# Minibinder variants against a molybdopterin synthase sulfur carrier subunit

The starting design was a 92-residue minibinder that met its target, the molybdopterin synthase sulfur carrier subunit from Panagrolaimidae, mainly through β-strands.

Target: MTFEVHILLFGSARELAGNDRIKINVKPQTTTAEIVHEISEKYPILKEIAPHCVLAVGERYRHHHERLFLESSTEIALIPPISGG

Starting design: RTLIIPYRERGRERELRIDENGSYESTGSFGLYAWMRRVSGSDEWVVNILLPADLDEDDVDDFLDTLRENFDDDDIDIDVDDDGSVMVSIRQ

Predicted structure:
Amino acid sequence: MTFEVHILLFGSARELAGNDRIKINVKPQTTTAEIVHEISEKYPILKEIAPHCVLAVGERYRHHHERLFLESSTEIALIPPISGG
Amino acid sequence: RTLIIPYRERGRERELRIDENGSYESTGSFGLYAWMRRVSGSDEWVVNILLPADLDEDDVDDFLDTLRENFDDDDIDIDVDDDGSVMVSIRQ
Repeated sequence: MTFEVHILLFGSARELAGNDRIKINVKPQTTTAEIVHEISEKYPILKEIAPHCVLAVGERYRHHHERLFLESSTEIALIPPISGG
Repeated sequence: RTLIIPYRERGRERELRIDENGSYESTGSFGLYAWMRRVSGSDEWVVNILLPADLDEDDVDDFLDTLRENFDDDDIDIDVDDDGSVMVSIRQ
């Protein structure tokens, strides 16, 4: 059982994708690593940066392998590191 | 809405610039993570900054000291995670 969620894109991820959000299919019980993997597989343009990003779920940053319990209303953001200027 | 957050990086003054459209950049070299969102049902904004665990303790202290110089302490929330990373939330 999977459902579709939106991943909000920020910084270089938003610039690369040309969109402020993307859609992926997730299980209700998943991990941050699985979400990053799905993003990389469904959106190859993000594949290089996605492993270097952190996820924010419900306004909290989540650890790389953290277990997540998602609903269709869950807010997820893909946050790339800030590149030096 | 754009927020400019000054900070110090090894004695040099830097800026973190974040806007409501998801654009952000910094004049520094720290591998920071930041995003800004409006609080649902409110006129307030929250800027969330993650200082990763691999930053030197002195660099983290300098960053936080600069935040306290520029923002009201009552608006700053600091959470130190088990892995040593530091999450900072600033209400605006």

Binder strand 4 laid Tyr33 and Trp35 across a largely hydrophobic target surface that included Phe10, Val54 and Ile79. Asn48, Leu50 and Met87 of the binder gathered around target Tyr61, while its Leu16, Tyr24 and Leu32 surrounded Ile82 in the target's C-terminal tail.

None of these binders was made or assayed, so all structures and binding effects are predictions. Every mutation was in the binder, and each variant was compared with the baseline, the best design up to that point.

## 1. Asn48→His

Asn48, on strand 5, rested against target Tyr61 and hydrogen-bonded to it through the backbone. Histidine was predicted to be tolerated, with no real gain, and was not adopted. It reproduced both interactions, which probably explains the tie.

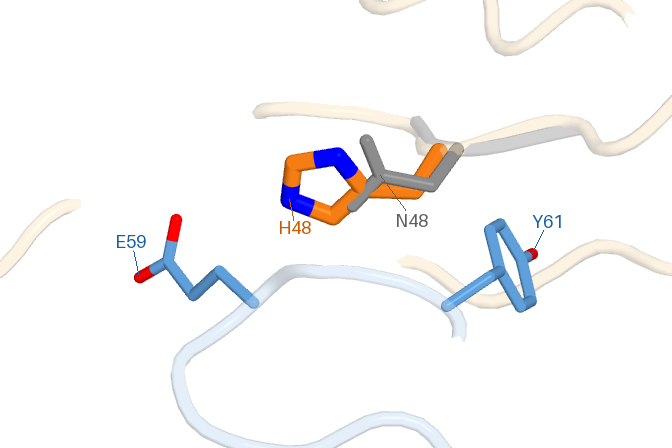
Asn48→His near Glu59 and Tyr61, with the old side chain gray, the new one orange and target residues blue. Only one of the repeated predictions is pictured each time, with dashes for its possible hydrogen bonds; some don't hold up in repeat predictions, and the text doesn't count them.

## 2. Arg37→Leu

Arg37, on strand 4, formed a salt bridge with target Glu75. The leucine variant ranked about level, leaving the baseline unchanged. Leu37 only grazed target Leu8, Phe10 and Glu59, so the lost salt bridge had apparently contributed little.

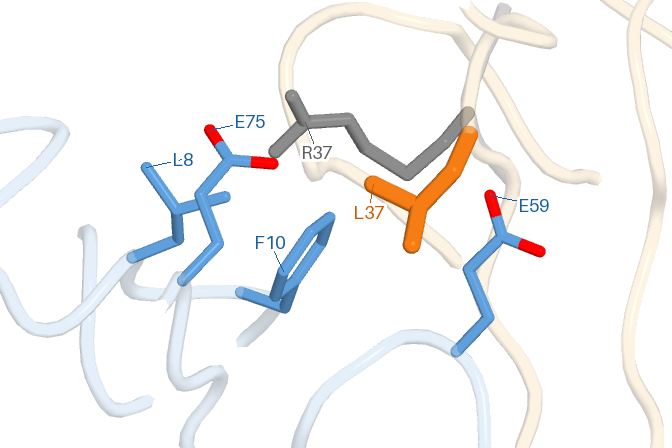
Arg37→Leu with target Leu8, Phe10, Glu59 and Glu75.

## 3. Tyr33→Asn

Tyr33 lay against target Cys53, Val54, Ile79, Pro80 and Pro81 and hydrogen-bonded to the backbone of His52. Asparagine ranked worse and was dropped. The complex could not be modelled reliably, plausibly because a small polar side chain cannot cover this nonpolar patch.

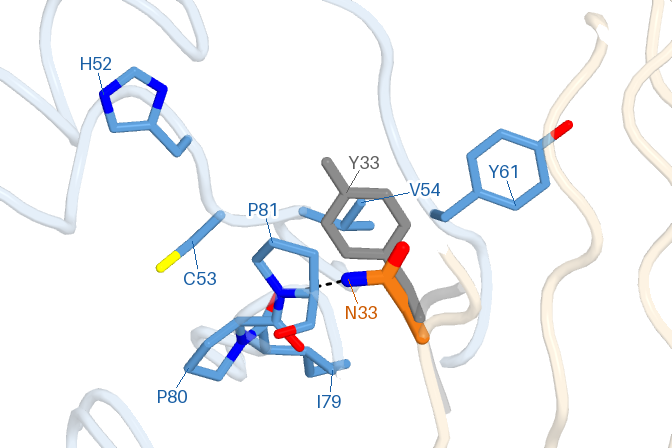
Tyr33→Asn among target His52, Val54, Ile79, Pro80 and Pro81.

## 4. Trp35→Tyr

Trp35, in the middle of strand 4, touched target Phe10, Ala56, Glu59, Tyr61, Ala77 and Ile79. The mutation was predicted to be advantageous and entered the baseline. Tyr35 gave up Glu59 and Ala77 but kept the others, and binder Arg37 now reached Phe10. The smaller ring may have fitted this hydrophobic site more comfortably.

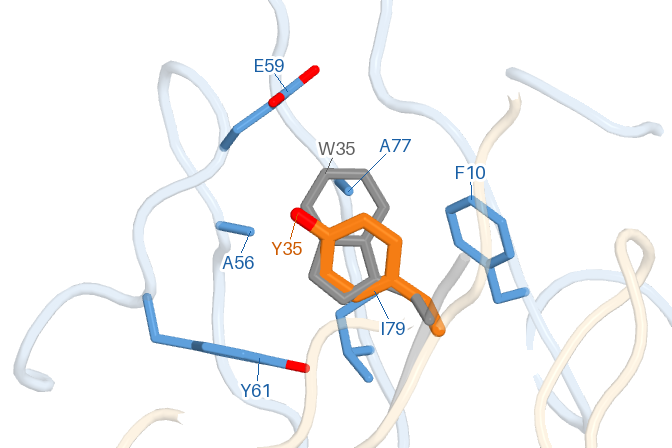
Trp35→Tyr with target Phe10, Ala56, Tyr61 and Ile79.

## 5. Tyr33→Phe

In the new baseline, Tyr33 contacted target Val54, Ile79, Pro80 and Pro81. Removing its hydroxyl was predicted to be damaging, so tyrosine stayed.

Phe33 touched the same residues. Elsewhere, binder Leu16 left Ile82 and Asn21 lost a hydrogen bond to Arg14, while Tyr24 gained contact with Ile79 and Met87 with Arg60. Together with the asparagine result, this suggested that both ring and hydroxyl mattered, although the local contacts did not show why the hydroxyl should.

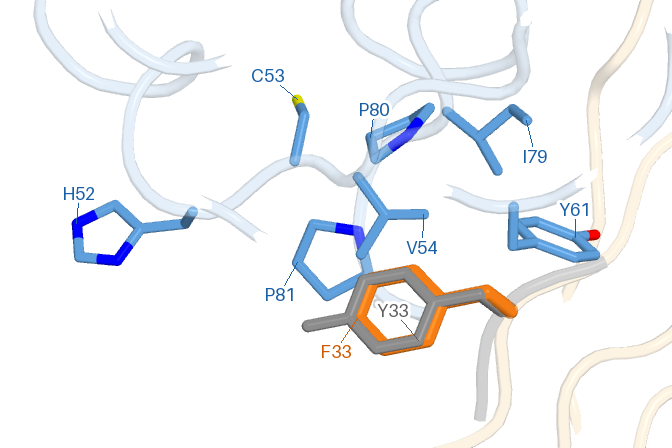
Tyr33→Phe beside target Val54, Ile79, Pro80 and Pro81.

## 6. Phe30→Ile

Phe30 sat in a binder loop, in marginal contact with target Ile82. Isoleucine made no appreciable difference to the ranking and was not retained. It remained just as peripheral, and shifts elsewhere, including a hydrogen bond gained between binder Asn48 and target Glu59 and one lost between binder Asn21 and target Arg14, had no net effect.

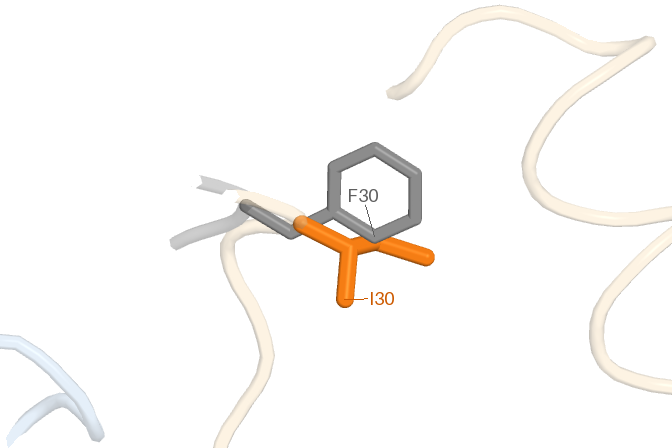
Phe30→Ile, with no target residue near enough to be shown.

## 7. Ser23→Thr

Ser23, on strand 3, brushed target Gly11 and Ile82. Threonine was predicted to be neutral, and the baseline kept serine. The added methyl group probably accounted for closer contact with Ile82, but neither this nor binder Met87 reaching Arg60 brought a benefit.

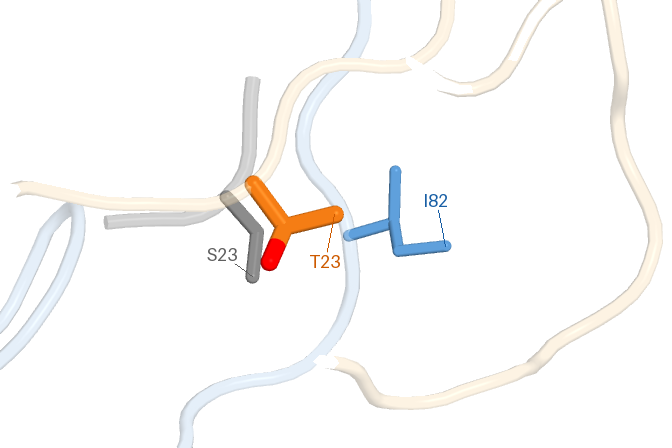
Ser23→Thr next to target Ile82.

## 8. Asn48→His

This mutation was repeated with Tyr35 in place, where Asn48 made only its backbone hydrogen bond to target Tyr61. The variant ranked better and became the baseline.

His48 kept that bond, leaned against Tyr61 and Glu59, and hydrogen-bonded to Glu59. Binder Met87 also reached Arg60, while Leu16 lost Ile82. Trp35 had itself touched Glu59, so its replacement may have freed that residue for the imidazole ring, which would explain why the same mutation had done nothing earlier.

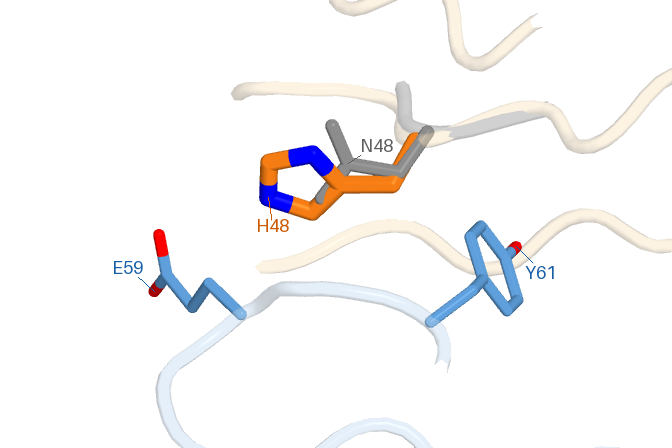
Asn48→His in the Tyr35 background, with target Glu59 and Tyr61.

## 9. Gly22→Thr

Gly22, on strand 3, shared a main-chain hydrogen bond with target Gly11. Threonine ranked far worse and was discarded. No dependable binding geometry emerged; such a close approach between backbones probably left no room for a branched side chain.

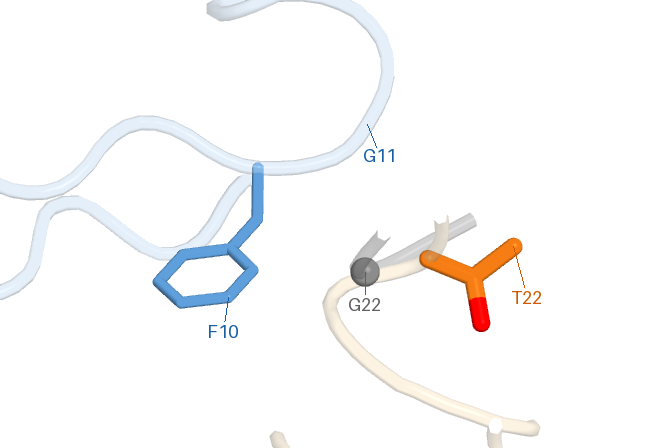
Gly22→Thr facing target Phe10 and Gly11.

## 10. Ala34→Phe

Ala34, between the tyrosines of strand 4, made only glancing contact with target Tyr61 and Ile79. The mutation was predicted to be severely damaging, and alanine remained. Phe34 reached Ile82, but binder His48 lost hold of Glu59 and Asp79 lost a salt bridge to Arg60. The bulky ring may have shifted the sheet against the target.

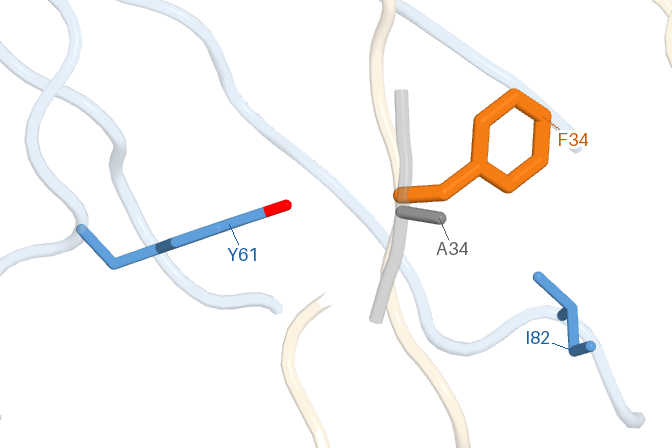
Ala34→Phe with target Tyr61 and Ile82.

## 11. Leu16→Trp

Leu16, on strand 2, was by now only skimming target Ile82. With tryptophan the design ranked much as before, so the baseline stood. The larger ring engaged Ile82 no more closely, suggesting a position at the fringe of the interface.

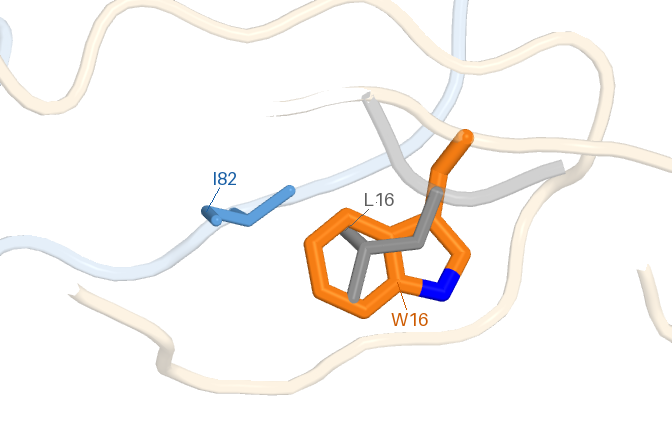
Leu16→Trp near target Ile82.

## 12. Leu50→Val

Leu50, on strand 5, nestled against target Val54 and Tyr61. Shortening it to valine gave a variant that ranked far worse and was set aside. Its placement on the target was uncertain. Valine, though hydrophobic, probably lacked the reach to fill the site.

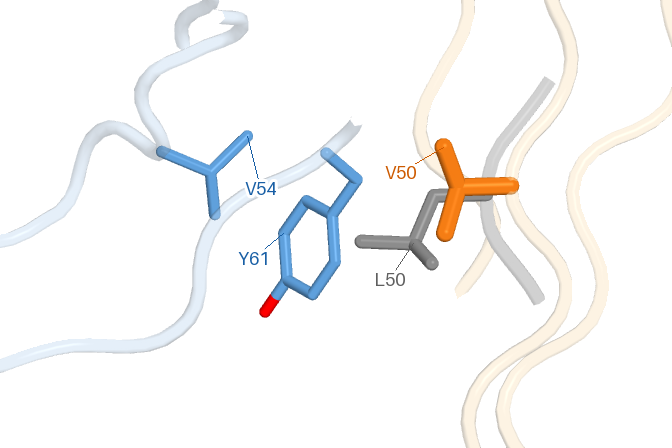
Leu50→Val opposite target Val54 and Tyr61.

## 13. Met36→Lys

Met36, on strand 4, had only slight contact with target Phe10. Lysine was predicted to be tolerated but offered no reason to change the baseline. It stayed equally distant, which likely kept its charge clear of the hydrophobic surface. Binder Leu16 regained Ile82 without evident benefit.

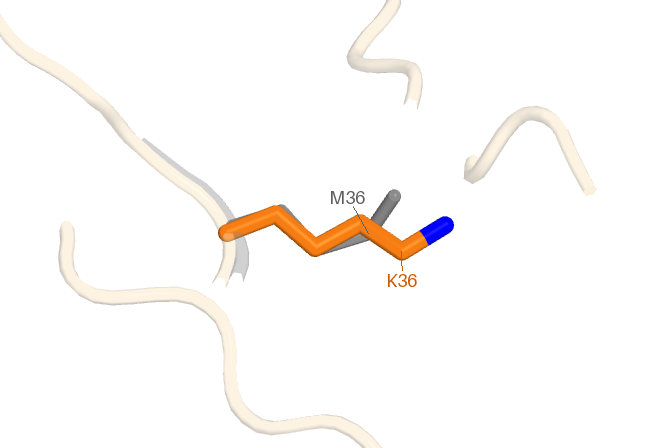
Met36→Lys, with no target residue within drawing range.

## 14. Leu32→Glu

Leu32, in the loop before strand 4, pressed against target Ile82. Glutamate was predicted to be highly damaging and went no further. The variant yielded no trustworthy model of the complex, consistent with the cost of putting a carboxylate against a hydrocarbon side chain.

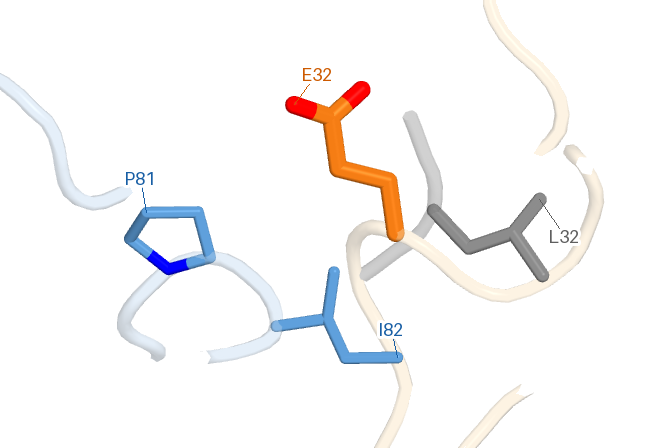
Leu32→Glu beside target Pro81 and Ile82.

## 15. Leu50→His

Leu50, still in contact with target Val54 and Tyr61, was next exchanged for histidine. This variant ranked far below the baseline, which kept leucine. As with valine, the binder could not be placed with confidence. The two results suggested that the site needed both leucine's shape and its nonpolar character.

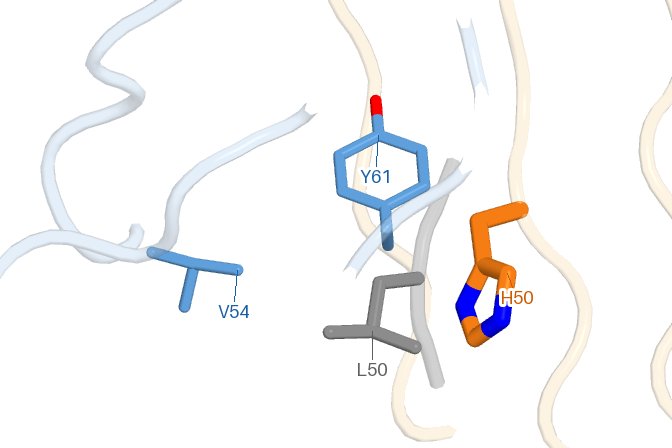
Leu50→His with target Val54 and Tyr61.

## 16. Ser26→Asn

Ser26, on strand 3, touched target Ile82 in the baseline. Asparagine ranked far better and was carried forward.

Asn26 kept that contact, hydrogen-bonded to the backbone of Ser83, and formed a main-chain bond with Gly85, as Ser26 had in the starting design. Binder Tyr24 also gained hydrogen bonds to the backbone and side chain of Ser83, and Leu16 returned to Ile82. The longer amide side chain probably helped secure the glycine-rich tail, which offers mostly backbone groups to a partner.

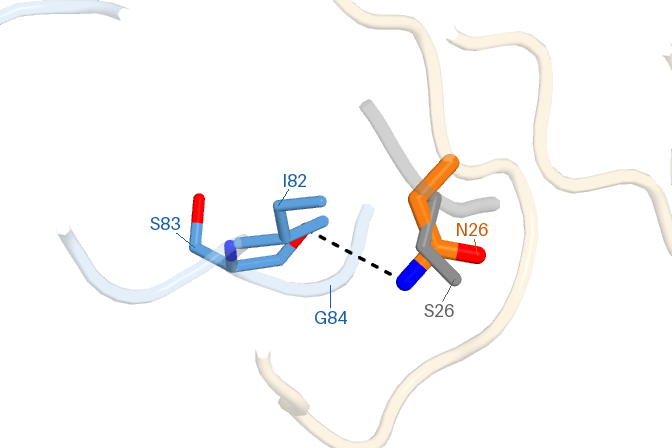
Ser26→Asn alongside target Ile82, Ser83 and Gly84.

## 17. Arg37→His

Arg37 now lay against target Leu8 and Glu59 while keeping its salt bridge to Glu75. Histidine left the ranking essentially unchanged and was not adopted. His37 touched and hydrogen-bonded to Glu59, while binder His48 lost its own bond to that residue. As with leucine, the salt bridge appeared dispensable.

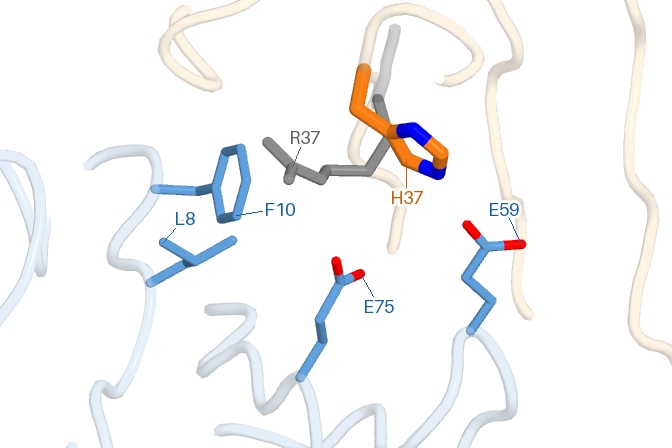
Arg37→His with target Leu8, Phe10, Glu59 and Glu75.

## The final design

The best design carried Ser26→Asn/Trp35→Tyr/Asn48→His. It ranked far better than the start, and its interface was predicted with confidence.

Final sequence: RTLIIPYRERGRERELRIDENGSYENTGSFGLYAYMRRVSGSDEWVVHILLPADLDEDDVDDFLDTLRENFDDDDIDIDVDDDGSVMVSIRQ

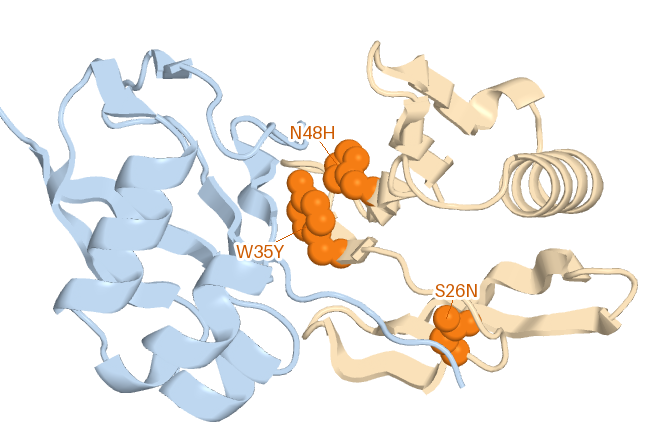
The final complex, with the target pale blue, the binder pale orange and the mutated side chains as orange spheres.

## What the predictions favor

On the target's hydrophobic face, the predictions favor well-fitted side chains over sheer size. Binder position 33 did best as tyrosine, over Val54, Ile79, Pro80 and Pro81. Position 35 preferred tyrosine to tryptophan beside Phe10 and Ala56, and position 50 called for leucine against Val54 and Tyr61. With Tyr35 present, histidine at 48 suited Glu59 and Tyr61.

Along the target's tail, they favor a nonpolar residue such as binder Leu32 against Ile82, with hydrogen-bonding partners for Ser83 and Gly85. Asn26 supplied these, supported by Tyr24, and gave the only large predicted gain from a single mutation.

Binder positions 16, 23, 30, 36 and 37 accepted the substitutions tried without improving. The changes predicted to be damaging, and so best avoided, were added bulk at Gly22 or Ala34, a negative charge at 32, a shorter or polar residue at 50, and loss of the ring or hydroxyl of Tyr33.